Engineer: The target is a DNA-binding response regulator from Hyphomicrobiales, possibly just one domain. The site spans strands and neighboring loops and helices, and the binder is a nanobody.

Target: MDEPSGGARILVVVPDAPIRQSLRFVLEAEGYGVLSLDQLPSPTTPGPGNDAGFDCAVVDEDTIASLPGGWQRLRSSGLPLILLVDRLGDGAVDGVRSVQKPLLGSALIEAVRISLRDRDHRPNGAAT

Starting binder: EVQLVESGGGLVQAGGSLRLSCVASGITSDNYLIAWYRQPPGNERDWVATIYEDDTLYADSVKGRFTVSRDNAKNTLYLQMNSLEPEDTATYYCWDYWNDIWGQGTLVTVSS

Folding the sequences together gives this model.
């Protein structure tokens, strides 16, 4: 009962193919399903919570500068987000966890676990 | 303009199989992200499966029984549904994630 069968499903949006492939390997090794993209998706607006089955998204900050509108729509989707950054503290986004590139091992996995746990225990948690 | 048309729905007995099609027109690349949803009578739409290139994801309730595939030459995605149960009764929709476009749906009824 405590361990979900099938595992959670993670959207990865990273333009750099080697980084994208590395993230897939790390996340799949932890039992997550992964769907990876090289560009930001079009969020569902007025999308009624349709998220193509994703439970969490890992997005490279490099995609925000090229598609700022796509980022804003993804933020409004309600999907837990993790932002991959070159330096922690640069371009901090309120309410979004950051993980520093290229150190994407245990720090990324911990961020994903926390994001999924917060979603499960607090269906629509209060902002702080 | 992207358009999606589902077909292949019908009445099938429990334990049976059915294959749904989603024909996509107006898509300008082979790299389109399509999700299958279903709406049981009187309920909300539930996510079923997603496909992008070679990546597929499945809801736990259908994993092992349903398979998504595509035929790029025909711009068609398929949902192969095996070991059907009455709880699979629903209108099935395909959805283009990039353009936020839904098909009209195709009804699947699974009788006991």
């Amino acid at each position: 009962m405590d361990e979900p069968s099938g595992g959670a499903r993670i959207l990865v949006v990273v333009p750099d193919a080697p980084i994208r492939q590395s993230l897939r390997f790390v996340l799949e090794a932890e039992g997550y399903g992964v769907l990876s993209l090289d560009q930001l998706p079009s969020p569902t607006t007025p999308g009624p919570g349709n998220d193509a089955g994703f439970d969490c998204a890992v997005v490279d900050e490099d995609t925000i500068a090229s598609l700022p509108g796509g980022w804003q729509r993804l933020r409004s989707s309600g999907l837990p987000l993790i932002l991959l950054v070159d330096r922690l503290g640069d371009g901090a986004v309120d309410g979004v966890r950051s993980v520093q590139k290229p150190l994407l091992g245990s720090a990324l996995i911990e961020a994903v676990r926390i994001s999924l746990r917060d979603r499960d225990h607090r269906p629509n948690g209060a902002a702080t | 303009e992207v358009q999606l048309v589902e077909s292949g729905g019908g009445l099938v007995q429990a334990g049976g199989s059915l294959r749904l099609s989603c024909v996509a027109s107006g898509i300008t690349s082979d790299n389109y992200l399509i999700a299958w949803y279903r709406q049981p009578p009187g309920n909300e739409r539930d996510w079923v499966a997603t496909i992008y290139e070679d990546d597929t994801l499945y809801a736990d309730s259908v994993k092992g029984r349903f398979t998504v595939s595509r035929d790029n030459a025909k711009n068609t995605l398929y949902l192969q549904m095996n070991s059907l149960e009455p709880e699979d009764t629903a209108t099935y929709y395909c959805w283009d994630y990039w353009n936020d476009i839904w098909g009209q749906g195709t009804l699947v009824t699974v009788s006991s």

Analyst: Every structure and outcome here is computed rather than measured, with binding changes reflecting how a structure prediction model rates each variant's interface. Numbering is sequential along each chain, not an antibody scheme.

Engineer: What does D55Q+L57F+N99D do to the binder?

Analyst: In CDR2, D55 forms a salt bridge with target R24 and contacts L35 and S36, while L57 lies against target R9, G33, L35 and F54. N99 in CDR3 has no steady partner. Predicted binding is stronger, so all three swaps carry forward. Q55 hydrogen-bonds to target R24 and S36, F57 adds target V34, and D99 grazes a loop. Their contributions can't be separated here.

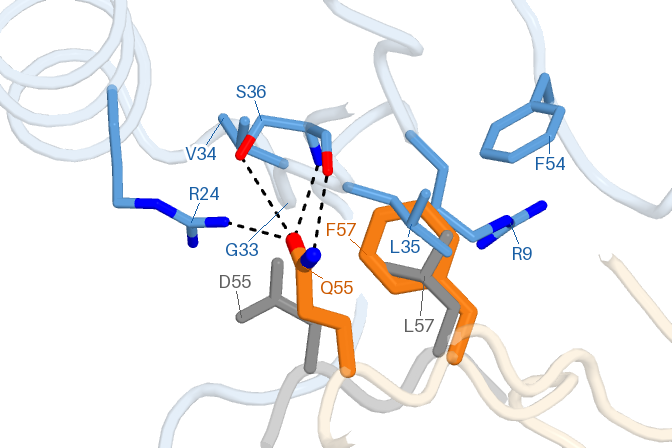
L57F+D55Q near target R9, R24, L35 and S36, with old side chains gray, new ones orange and target residues blue. In every panel, a dashed line is a polar contact in that particular model; the text follows the consensus of the predictions, so the two can differ.

Engineer: And W95I+W98Q?

Analyst: These CDR3 tryptophans cover target P48, N50 and A52, and L40, P41 and R73, respectively. The design ranks far worse, with no reliable placement. Losing both broad rings probably removes too much packing surface.

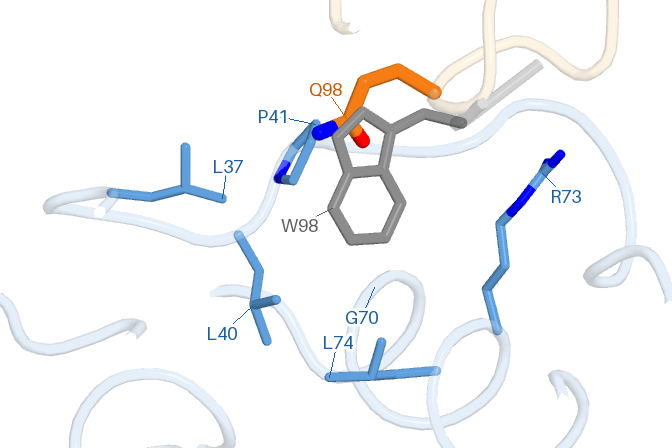
W98Q overlaid on the earlier pose, near target L40, P41 and R73.

Engineer: What about Q55S+D99N?

Analyst: Q55 bonds to target R24 and S36, while D99 skims target P43 to T45. Predicted binding is much weaker. S55 only brushes target R24 and V34, and N99 hardly reaches target T44. Serine may be too short to keep glutamine's hydrogen bonds.

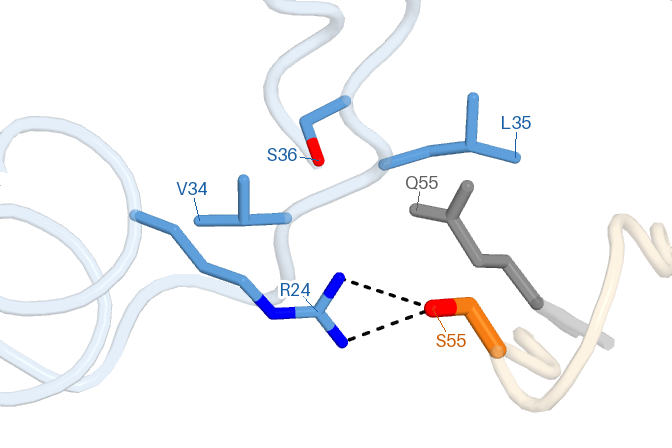
Q55S beside target R24, V34 and S36.

Engineer: How does L33P+Y52K fare?

Analyst: L33 in CDR1 touches target F54, and Y52 in CDR2 rests on target L35 and L37. The design comes out far behind in the prediction, and its pose is uncertain. Proline might distort the backbone, and lysine might be repelled by target R24.

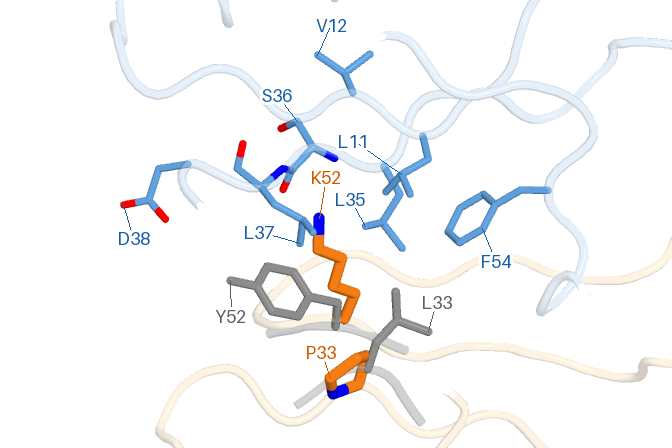
L33P+Y52K on the earlier pose, near target L35, L37 and F54.

Engineer: And Q55K+F57P?

Analyst: Q55 holds target R24 and S36, and F57 covers the target strand from G33 to L35. This underperforms badly in silico, leaving no trustworthy contacts. A positive charge facing arginine, or proline's constrained backbone, could be responsible.

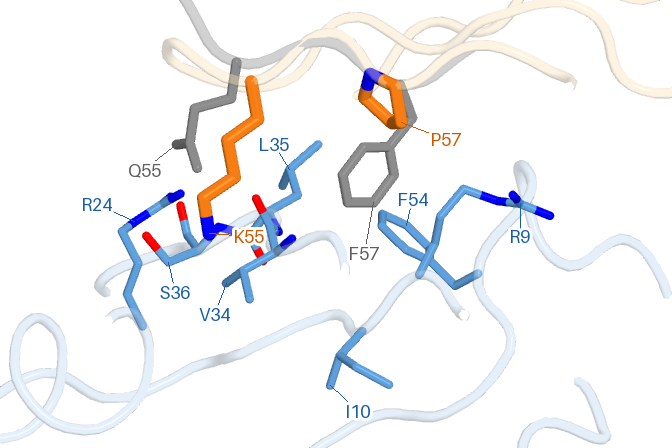
Q55K+F57P on the earlier pose, near target R9, R24 and L35.

Engineer: What happens with F57L+W98V?

Analyst: F57 sits on that strand, and W98 meets target L40, P41 and R73. The design ranks better and becomes the best design so far. L57 keeps the same partners, while V98 makes a backbone-to-backbone hydrogen bond with target T44. Neither ring appears essential, and valine may let CDR3 settle against the target loop.

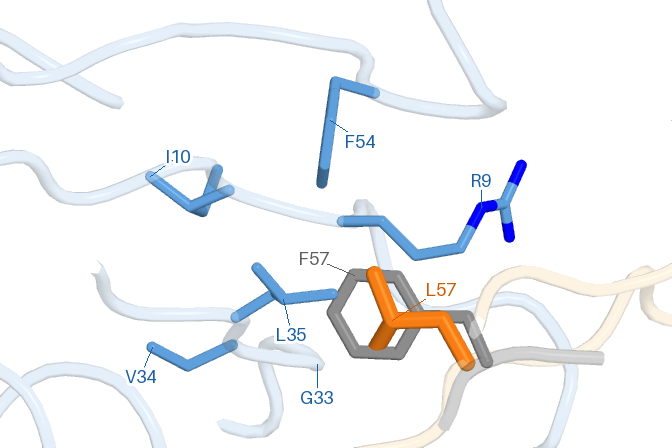
F57L against target R9, G33, V34, L35 and F54.

Engineer: From there, Y52D+Y97W?

Analyst: Y52 lies on target L35 and L37. Y97 in CDR3 touches target P41 and has a backbone hydrogen bond to R73. The pair outperforms in silico and is kept. D52 forms a salt bridge with target R24 and bonds to the S36 backbone, both released by binder Q55. W97 spreads across target L11, L37, P41, A52 and L74. Charge pairing, wider hydrophobic packing or both could explain the gain.

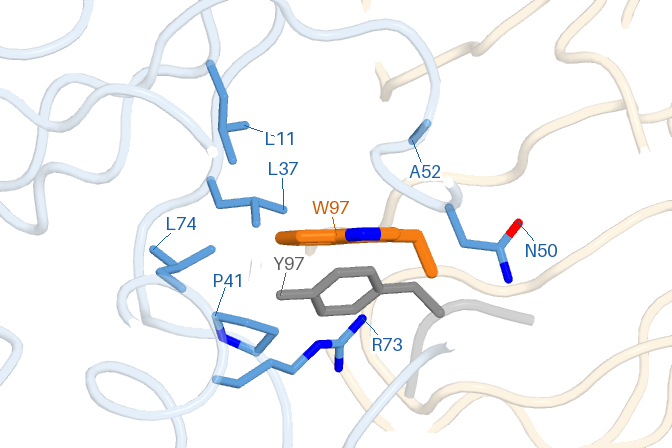
Y97W among target L11, L37, P41, A52 and L74.

Engineer: What about D52W+D100Y?

Analyst: D52 pairs with target R24, while D100 in CDR3 bonds to target T44 and touches P46. Predicted binding is far weaker. The pose shifts, putting W52 on target L35, L37 and P41, and Y100 on target R73. The rings apparently can't replace the aspartates' polar anchoring.

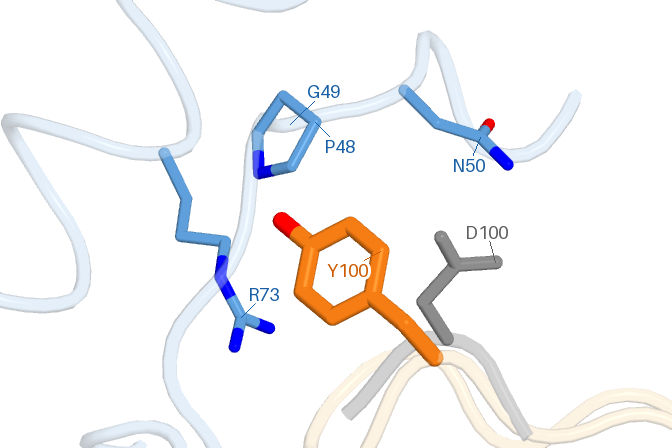
D100Y near target P48, N50 and R73, with the old binder laid onto the new pose.

Engineer: And A35S+D99N?

Analyst: A35 in CDR1 grazes target A52, and D99 now hydrogen-bonds to target S42. The ranking is essentially unchanged, and neither swap is kept. Both replacements preserve those contacts, suggesting that position 99 needs no charge. That also points toward Q55S in the earlier Q55S+D99N loss, although the background differs.

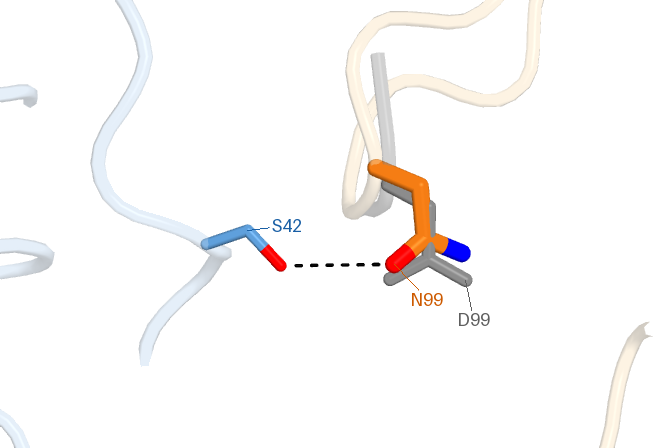
D99N beside target S42.

Engineer: How about W97T+D99E+D100M?

Analyst: W97 covers the hydrophobic patch around target L11 and P41, and the aspartates bond to target S42 and T44. The design ranks far worse, without a dependable pose. It probably sacrifices ring packing and loop hydrogen bonds together.

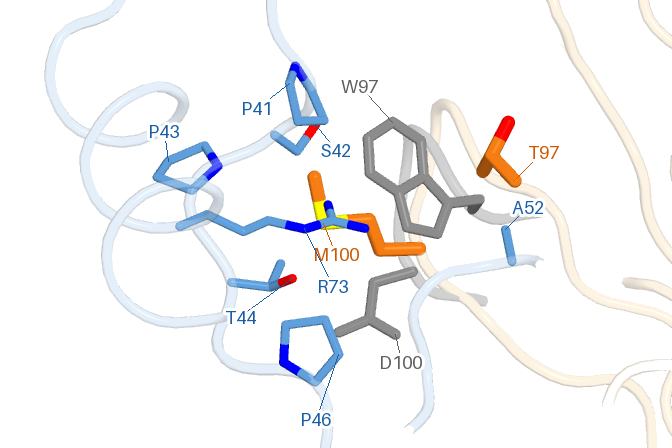
W97T+D100M on the earlier pose, near target P41, T44 and P46.

Engineer: And L33F+L57G+Y58W?

Analyst: L33 contacts target L35, L37 and F54, L57 contacts target R9, G33 and L35, and Y58 in CDR2 brushes target R9. This falls far behind in the prediction, with no clear docking. Phenylalanine may crowd the interface, while glycine removes a packing side chain.

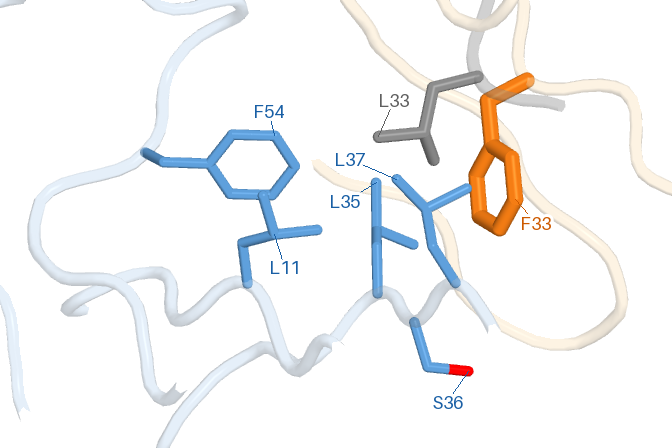
L33F on the earlier pose, near target L35, L37 and F54.

Engineer: What does L57F+Y58R give?

Analyst: L57 lies along target R9, G33 and L35, with Y58 just reaching R9. The design underperforms by a wide margin in silico. F57 adds target V34 and R58 forms a salt bridge with target E3, but binder Y37 and W95 lose their packing on target A52 and P46. Those losses may outweigh the new contacts.

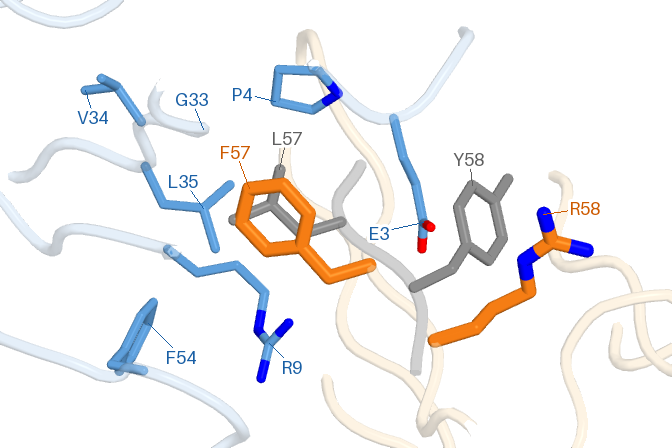
L57F+Y58R near target E3, R9, V34 and L35.

Engineer: And L33I+W97Y?

Analyst: L33 sits against target L35, L37 and F54, and W97 against target L11, L37, P41, A52 and L74. Predicted binding is stronger, making this the best design so far. I33 keeps the same partners. Y97 gives up target L37 and L74 but gains F54, and framework W102 reaches target N50. The shapes may fit better, though the contacts don't clearly explain the gain.

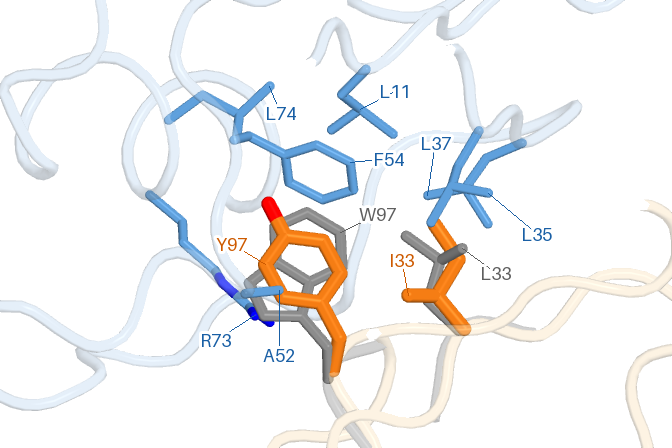
L33I+W97Y among target L11, L35, L37 and F54.

Engineer: How does D52H+L57F compare?

Analyst: D52 engages target R24, L35 and S36, and L57 meets target R9, G33 and L35. The design ranks worse. F57 finds no new partner, and H52 keeps target L35 and S36 but loses the salt bridge, which passes to binder E53. Binder N31 and Y37 also lose hydrogen bonds, so the substitute bridge may not compensate fully.

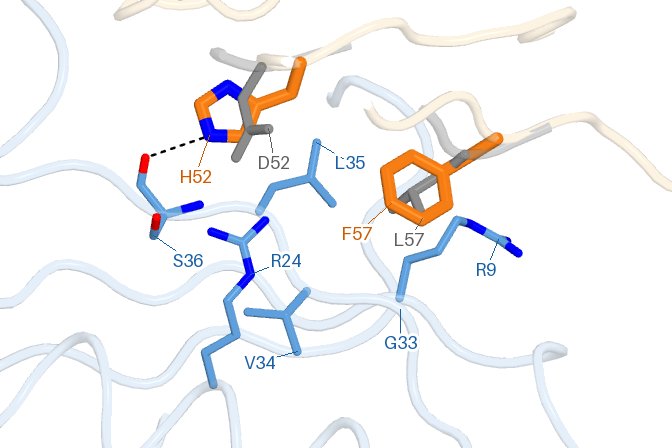
D52H+L57F near target R9, R24, L35 and S36.

Engineer: What about Y32S+Y97D?

Analyst: Y32 in CDR1 lightly touches target L37, while Y97 nestles among target L11, P41, A52 and F54. Predicted binding is much weaker, and no convincing pose emerges. Placing a charge in that hydrophobic patch is the likelier cause.

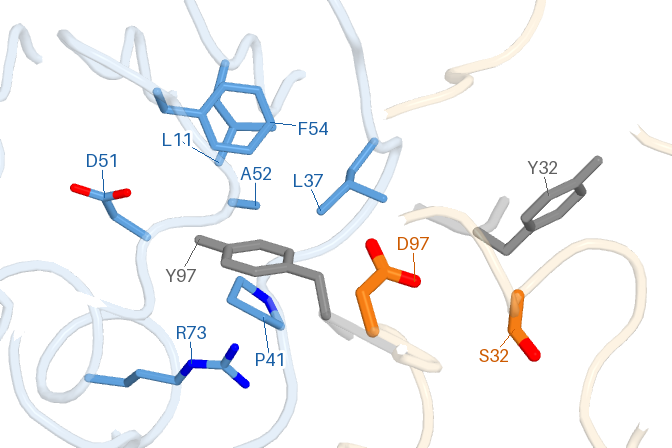
Y32S+Y97D on the earlier pose, near target L11, L37, P41 and F54.

Engineer: And I51V+Y97S+D99E?

Analyst: I51 in CDR2 grazes target L35, Y97 occupies that same patch, and D99 bonds to target S42. The design comes out far behind in the prediction, its placement unresolved. Losing the ring plausibly matters most, though that swap isn't isolated.

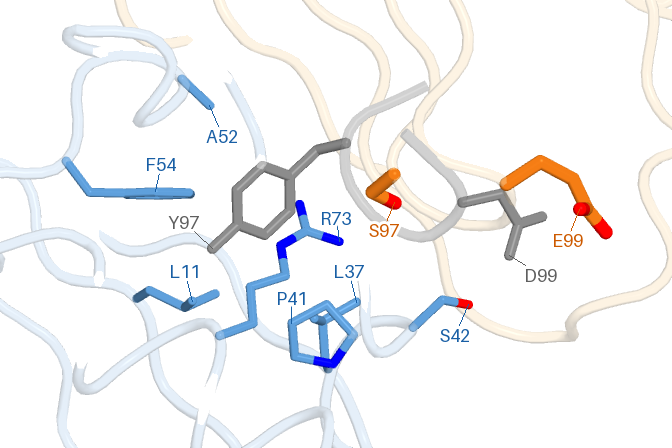
Y97S+D99E on the earlier pose, near target L11, P41, S42 and F54.

Engineer: Which design is best overall?

Analyst: The one carrying L33I+Y52D+D55Q+W98V+N99D, with L57 and Y97 back as they began. It ranks far better than the start, and its predicted interface is confident.

Its sequence: EVQLVESGGGLVQAGGSLRLSCVASGITSDNYIIAWYRQPPGNERDWVATIDEDQTLYADSVKGRFTVSRDNAKNTLYLQMNSLEPEDTATYYCWDYVDDIWGQGTLVTVSS

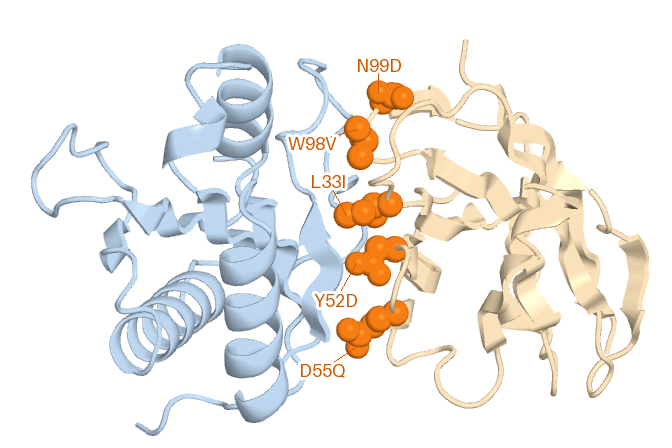
The whole complex, with the target pale blue, the binder pale orange and side chains that differ from the start as orange spheres.

Engineer: What does this target want from a binder?

Analyst: The predictions favor a hydrophobic center with polar anchors around it, though grouped swaps make each preference an inference. The center takes an aromatic ring at binder position 97, facing target L11, P41 and A52, and branched aliphatic side chains at 33 and 57 around target L35. Binder Y37, W47, T50 and W95 hold the target loop around A52, although the first three are never varied.

On one side, the predictions favor aspartate at binder position 52, paired with target R24, and glutamine at 55, which then bonds to target E28 and the V34 backbone. On the other, binder V98's backbone and a small polar side chain at 99 bond to target S42, while binder D100 bonds to target T44.

They disfavor designs with small polar or charged residues at 97, proline at 33 or 57, glycine at 57, or rings replacing the aspartates at 52 and 100. Extra bulk or a new salt bridge is no guarantee of stronger predicted binding, especially when existing contacts are lost.